# Designing a minibinder against the Lon proteolytic domain

Target, the proteolytic domain of Lon protease from Nitratidesulfovibrio vulgaris: TSQVGVCTGLAWTEMGGELLVVETALMPGSGRVEITGKLGDVMTESAKAALSYLRSRSDLFGLRPDFHKEIDIHVHVPEGATPKDGPSAGITLATSMVSALLGIPVRNDVAMTGEITLRGRVLPIGGLREKLLAAHRGQIGKVLVPRENEKDLKEVPGEILKGLEIVFVDHVDEVLPQALMA

Starting binder, 69 residues: MLKISAKHAIILRLLNSAAHDKGEVSDKTHDEIDAKLKAAQEAGKSVEVDFSGYPNEIVEKMKEKFILR

Predicted starting complex, target first:
């Protein structure tokens, strides 16, 4: 079910590919950002980058420049094995946060993987084959993949690709329209 | 001219930004559309936007995603 603040990412671990569901909740507060769950510690830098991007774009999102000082943000990253490819959930975290801040649900048939820069660029990841296999097993219809990983599709079995719509993205501005239920 | 609800304005500002970054629309087209969408977003009102500066293919995809009229 599509939900506000709940975004599906893709992780590559020693156990193979896995769906990574990220949840963001907001509450009145003073600007604290809390990240919980087994993987929370390893996702901290990506979450900080995602938040920095959002703050730098507050005008576009219809947010006051100081919106962060009146709320606390809680991101929950579920249990799972440590990812092998380093940070690759940046756009998942950013999408989860934007969804929560704007009150717009994320599509439940979309998954994504990609790291985010402070300026919103999407960086390539590892383990694309394993991530797409996980998306296929999870019956995901559309997967957002970094543009720079397009070359890696040749290593993915065609049967898996036939069941998925792959959308290549270079920037979070391209991710959000694909993922958010308008 | 497409009628854009206030709810959809931010999504279209994102699409407009992305199209501009890819060179699919001119600076002029981007700036005019962004200003209209921003004003609609701030006012909480719908707005009619001229997407004639966009490739027709992209406009047709917008119509599929949004109730625009």
């Amino acid at each position: 079910t599509s939900q506000v603040g709940v975004c599906t990412g893709l992780a590559w671990t020693e156990m193979g590919g896995e769906l990574l569901v990220v949840e963001t909740a907001l509450m009145p507060g003073s600007g604290r950002v809390e990240i919980t769950g087994k993987l929370g510690d390893v996702m901290t830098e990506s979450a900080k980058a995602a938040l920095s991007y959002l703050r730098s774009r507050s005008d576009l999102f219809g947010l006051r420049p100081d919106f962060h000082k009146e709320i606390d943000i809680h991101v929950h990253v579920p249990e799972g094995a440590t990812p092998k490819d380093g940070p690759s959930a940046g756009i998942t975290l950013a999408t989860s946060m934007v969804s929560a801040l704007l009150g717009i649900p994320v599509r439940n048939d979309v998954a994504m993987t990609g790291e985010i820069t402070l300026r919103g660029r999407v960086l390539p990841i590892g383990g694309l084959r394993e991530k797409l296999l996980a998306a296929h097993r999870g019956q995901i219809g559309k997967v957002l993949v970094p543009r720079e990983n397009e070359k890696d599709l040749k290593e993915v079995p065609g049967e898996i690709l036939k069941g998925l719509e792959i959308v290549f993205v270079d920037h979070v501005d391209e991710v959000l329209p694909q993922a958010l239920m308008a | 001219m497409l009628k854009i609800s206030a709810k959809h304005a931010i999504i279209l500002r994102l699409l407009n930004s992305a199209a501009h970054d890819k060179g699919e629309v001119s600076d002029k087209t981007h700036d005019e559309i962004d200003a209209k969408l921003k004003a609609a977003q701030e006012a909480g009102k719908s707005v009619e936007v001229d997407f004639s500066g966009y490739p027709n293919e992209i406009v047709e995809k917008m119509k599929e995603k949004f109730i625009l009229r």

The binder's first helix lay across a nonpolar patch formed by the target's Leu60, Phe61, Leu102, Leu176 and Pro177, bordered by the acidic Asp59, Asp173 and Glu174. Its second and third helices added polar contacts.

Nothing was tested at the bench, so all structures and changes in binding here are computed predictions. Each mutant was built from and compared with the parent sequence, meaning the best design up to that point. Substitutions always refer to the binder.

## The loops and the first helix

Ser46 to Thr left predicted binding essentially unchanged. Neither side chain in this loop kept contact with the target, so the extra methyl group presumably had nothing to act on. Ser46 stayed.

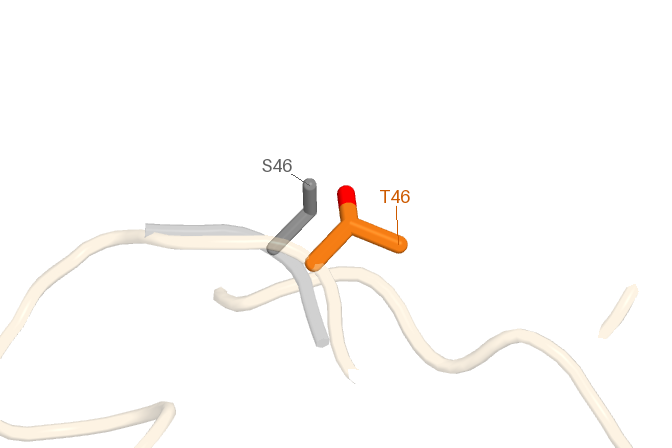
Ser46 to Thr, with the old side chain gray and the new one orange; target residues, blue in these close-ups, are too distant to appear. Each close-up shows one of several predicted models, with close polar atoms joined by dashes; the discussion ignores those that don't recur across predictions.

The mutant combining Leu15 to Ala with Tyr54 to Phe was predicted to bind far better. Leu15, in the first helix, had rested against the target's Pro177, whereas alanine only grazed Pro177 and Asp173. Loop position 54 had no lasting target contact in either form. Elsewhere, the binder's Lys7 reached the target's Gly103 backbone and Ile104, and its Ala18 met the target's Glu174, although its Arg13 lost backbone hydrogen bonds to the target. A smaller residue at 15 may have let the helix settle differently, but neither substitution was tried alone. Both entered the parent sequence.

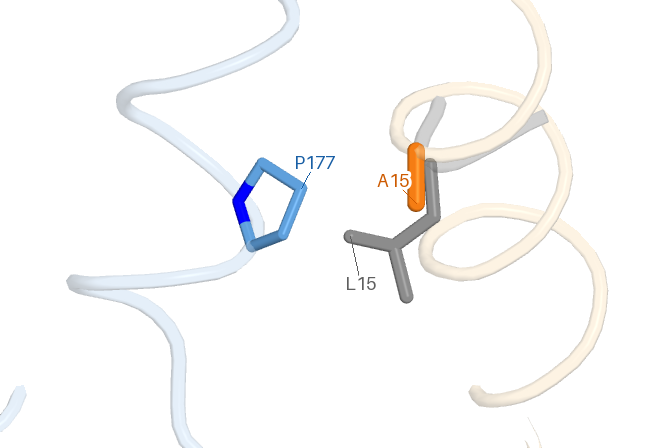
Leu15 to Ala, beside the target's Pro177.

## The first helix along the nonpolar patch and its rim

Ser17 to Lys together with Gln41 to Gly gave much worse predicted binding. Ser17 had hydrogen-bonded to the target's Arg57 and Asp173, and Gln41, in the second helix, to the backbone of the target's Leu60. The mutant could not be placed reliably. Lysine may have been too long for the serine's niche, while glycine removes a hydrogen-bonding side chain and tends to destabilize helices. Either could have been responsible, and neither was kept.

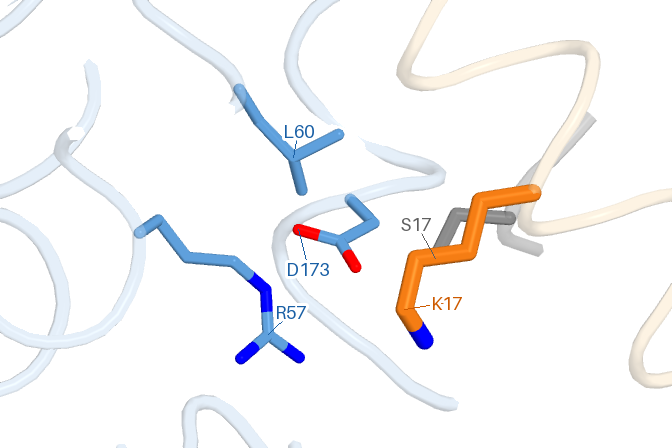
Ser17 to Lys, with the target's Arg57, Leu60 and Asp173.

Leu14 to Phe was also predicted to bind far worse and was discarded. Leu14 sat at the center of the patch, against the target's Leu60, Phe61, Asp173, Leu176 and Pro177. With phenylalanine, no convincing arrangement of the complex emerged. Both residues are hydrophobic, which suggests that the rigid ring's size or shape was the difficulty.

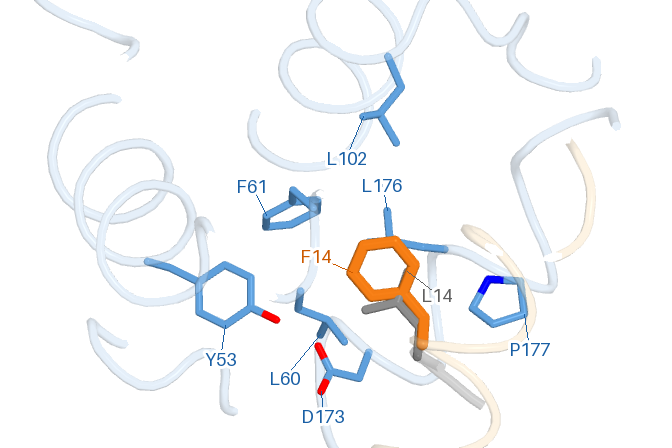
Leu14 to Phe, among the target's Tyr53, Leu60, Phe61, Leu102, Asp173, Leu176 and Pro177.

Pairing Lys36 to Leu with Arg69 to Gln made no real difference to predicted binding. Position 36, in the second helix, stayed clear of the target, and the terminal Arg69 had only brushed the target's Arg107, a contact glutamine did not maintain. The parent sequence was retained.

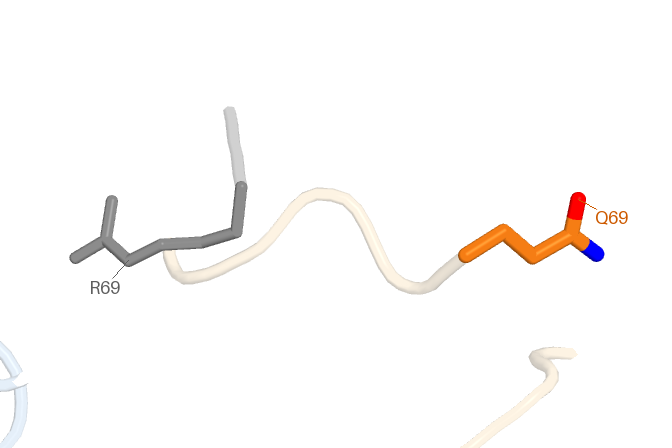
Arg69 to Gln, with the old binder overlaid on the new pose and no target residue near enough to draw.

Predicted binding was far worse for Ser17 to Glu with Ala18 to Tyr. The original small residues had fitted against the target's Asp173, with Ala18 also touching Glu174, and their replacements left the binder's position uncertain. Glutamate could have been repelled by this acidic rim, or tyrosine could have crowded it. The pair was dropped.

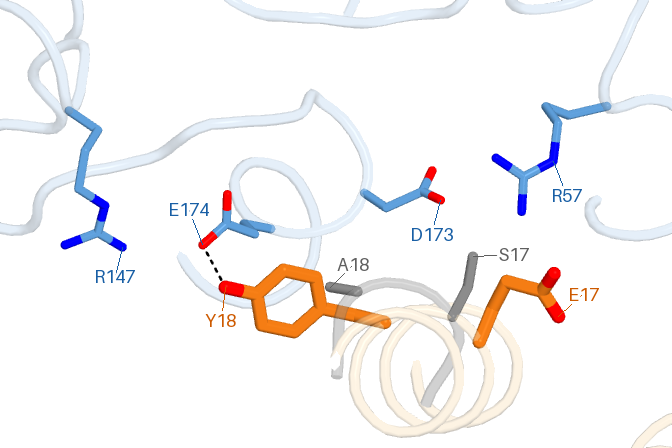
Ala18 to Tyr and Ser17 to Glu, near the target's Arg57, Arg147, Asp173 and Glu174.

Ala18 to Asp, made alone, was predicted to bind much worse too. It put a carboxylate where a methyl group had touched the target's Asp173 and Glu174, and no dependable complex resulted. Charge repulsion is a likely reason, though extra bulk and aspartate's poor helix-forming tendency may have contributed. Ala18 remained.

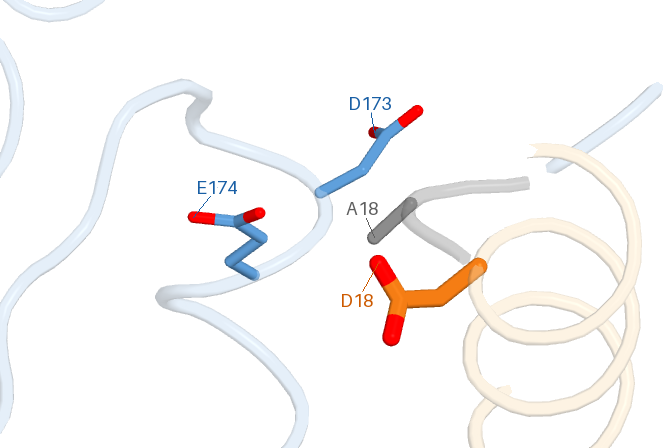
Ala18 to Asp, facing the target's Asp173 and Glu174.

With Arg13 to Phe, the mutant was expected to bind far worse. Arginine had done two jobs, forming a salt bridge with the target's Asp59 and lying against Leu60. Phenylalanine offers nonpolar surface but no charge, which may explain why the mutant found no settled position. It was rejected.

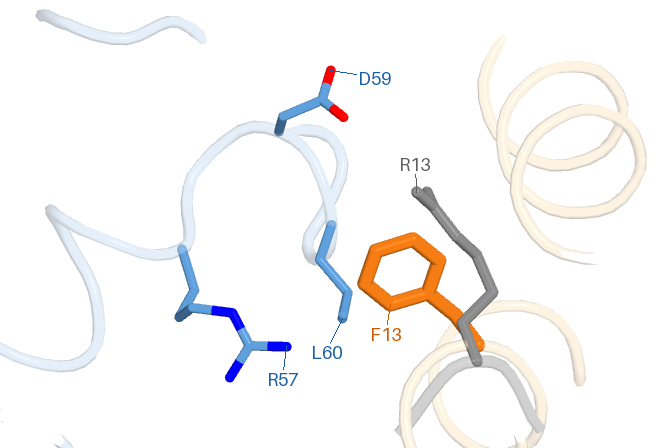
Arg13 to Phe, overlaid on the earlier design's pose, with the target's Arg57, Asp59 and Leu60.

Arg13 to Pro likewise gave far worse predicted binding, and Arg13 was kept. The binder's placement again became unreliable. Proline cannot pair with the target's Asp59 either, and because it lacks a backbone amide hydrogen, it may also have distorted the helix.

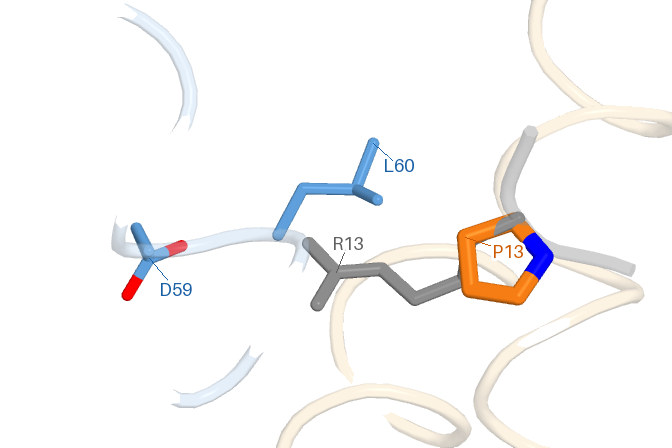
Arg13 to Pro, overlaid on the earlier design's pose, with the target's Asp59 and Leu60.

## The target's C-terminal stretch

His8 to Gln was predicted to bind better and joined the parent sequence. Both residues, early in the first helix, touched the target's Ala182 and hydrogen-bonded to its backbone, so the local contacts do not explain the gain. Elsewhere, the binder's Lys7 and Arg69 gained hydrogen bonds to the backbones of the target's Leu102 and Leu180, respectively, while its Ile11 lost touch with Ala182. A small shift of the binder may have been involved.

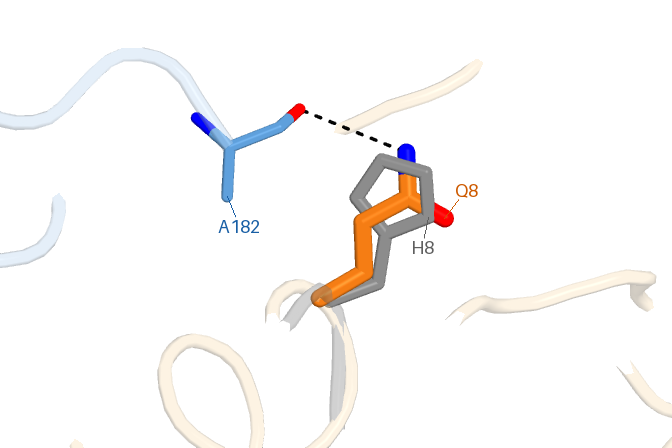
His8 to Gln, next to the target's Ala182.

Leu14 to Asp made predicted binding far worse and was not adopted. Leucine's packing against the target's Leu60, Phe61, Leu176 and Pro177 gave way to a complex that could not be modelled with confidence. Burying a negative charge among nonpolar groups, close to the target's Asp173, would probably be costly.

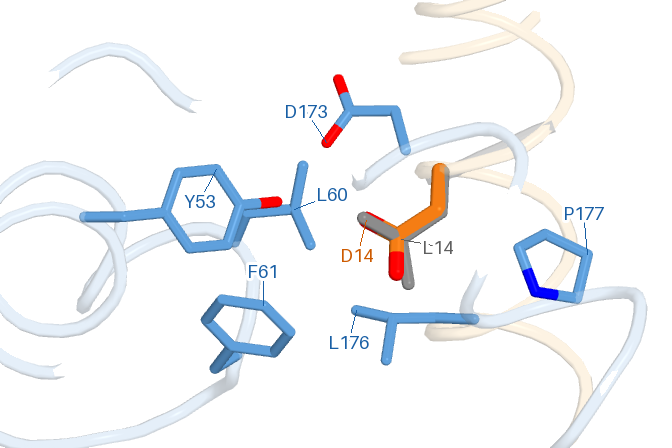
Leu14 to Asp, overlaid on the earlier design's pose, with the target's Tyr53, Leu60, Phe61, Asp173, Leu176 and Pro177.

The Glu57 to Gly mutant was predicted to bind far better and became the parent sequence. This loop position had no persistent target contact before or after, so the effect appeared indirect. The binder's Phe66, in the third helix, now rested on the target's Pro177 and Gln178, although its Arg69 came near the target's similarly charged Arg107. Glycine allows unusual backbone angles and may have let the third helix approach more favorably.

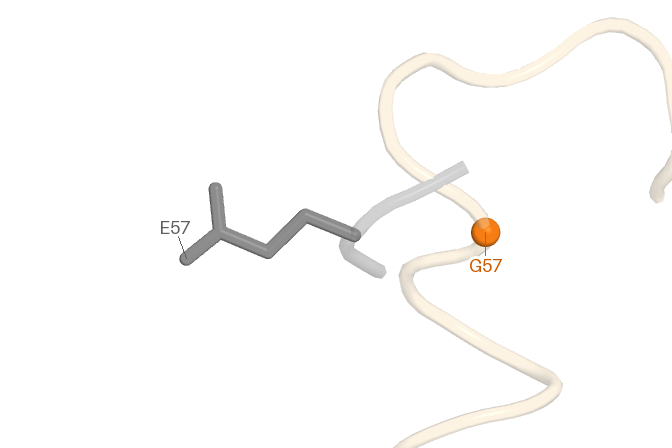
Glu57 to Gly, with no target residue close enough to show.

## Around the target's Asp173

Ala18 to Arg combined with Lys22 to Tyr was predicted to bind much worse. Arg18 took over the salt bridge that Lys22 had made with the target's Glu174, along with its closeness to the positive Arg147. Tyr22 hydrogen-bonded to the target's Asp170 and Glu174. However, the binder's Asp21 lost its salt bridge to the target's Arg121, its Ser17 no longer packed against Asp173, and its Lys7 lost the bond to Leu102. The larger side chains may have displaced the helix, though their effects cannot be separated. Neither was carried forward.

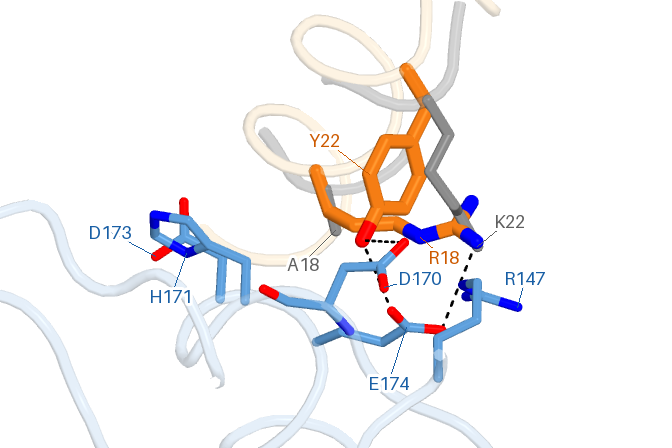
Ala18 to Arg and Lys22 to Tyr, with the target's Arg147, Asp170, His171, Asp173 and Glu174.

Far worse binding was also predicted for Leu14 to His with Asp21 to Lys. Histidine kept leucine's neighbors but brought a polar ring into the nonpolar patch. At position 21, a salt bridge to the target's Arg121 was exchanged for one to Asp173, with the lysine touching His171 and lying near the positive Arg57. Hydrogen bonds from the binder's Lys7, Gln41 and Arg69 were lost, while Arg13 and Gln41 gained bonds to the backbone of the target's Asp59. Either substitution could have caused the decline, and both were set aside.

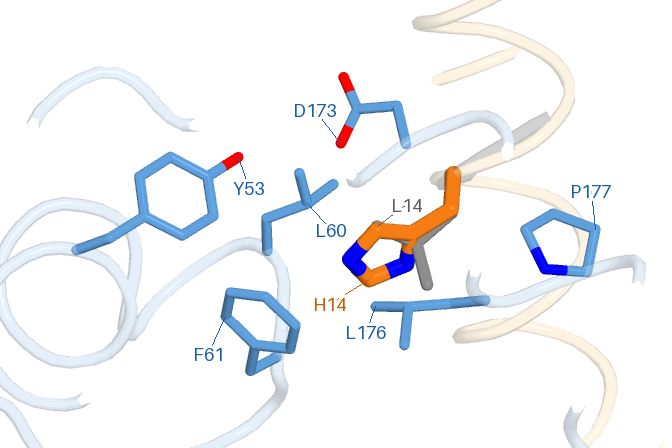
Leu14 to His, amid the target's Tyr53, Leu60, Phe61, Asp173, Leu176 and Pro177.

Leu14 to Phe, repeated in the current parent sequence, was predicted to bind worse, though less severely than before. This time the ring was placed against the same target residues as leucine. The binder's Arg13 and Ala15 gained contacts, but its Ile10 parted from the target's Phe61 and its Lys7 lost the bond to Leu102. The ring apparently fitted only by shifting its neighbors, and Leu14 stayed.

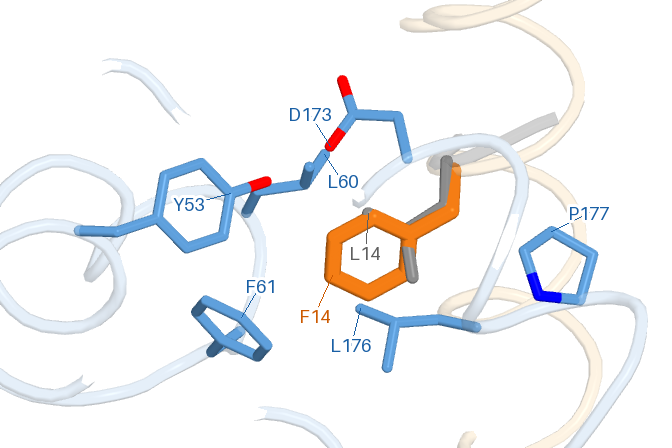
Leu14 to Phe, surrounded by the target's Tyr53, Leu60, Phe61, Asp173, Leu176 and Pro177.

## The interface as a whole

The best design carried His8 to Gln, Leu15 to Ala, Tyr54 to Phe and Glu57 to Gly. It was predicted to bind far better than the starting binder, with a confidently modelled interface.

Final sequence: MLKISAKQAIILRLANSAAHDKGEVSDKTHDEIDAKLKAAQEAGKSVEVDFSGFPNGIVEKMKEKFILR

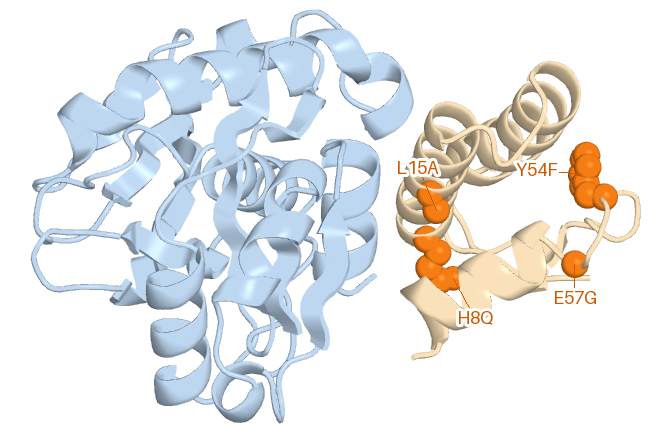
The final complex, with the target pale blue, the binder pale orange and side chains differing from the start as orange spheres.

The predictions favored a helix with an aliphatic face on the target's nonpolar patch. The binder's Leu14 was central, and aromatic or acidic replacements fared worse. Its Ile10 and Ile11, never varied, extended that face, while its Phe66 covered the target's Pro177 and Gln178.

Around the rim, the predictions favored the binder's positive Arg13 opposite the target's Asp59, and small residues at 17 and 18 against Asp173. The preferred design also paired the binder's Asp21 with the target's Arg121 and its Lys22 with Glu174, though these positions were only varied alongside others. Glutamine was favored at 8, glycine in the loop at 57, and Ala15 and Phe54 as a pair. On these predictions, a design should avoid rings or charge at 14, loss of the arginine at 13, acid at 18, and probably bulk at 17 and 18.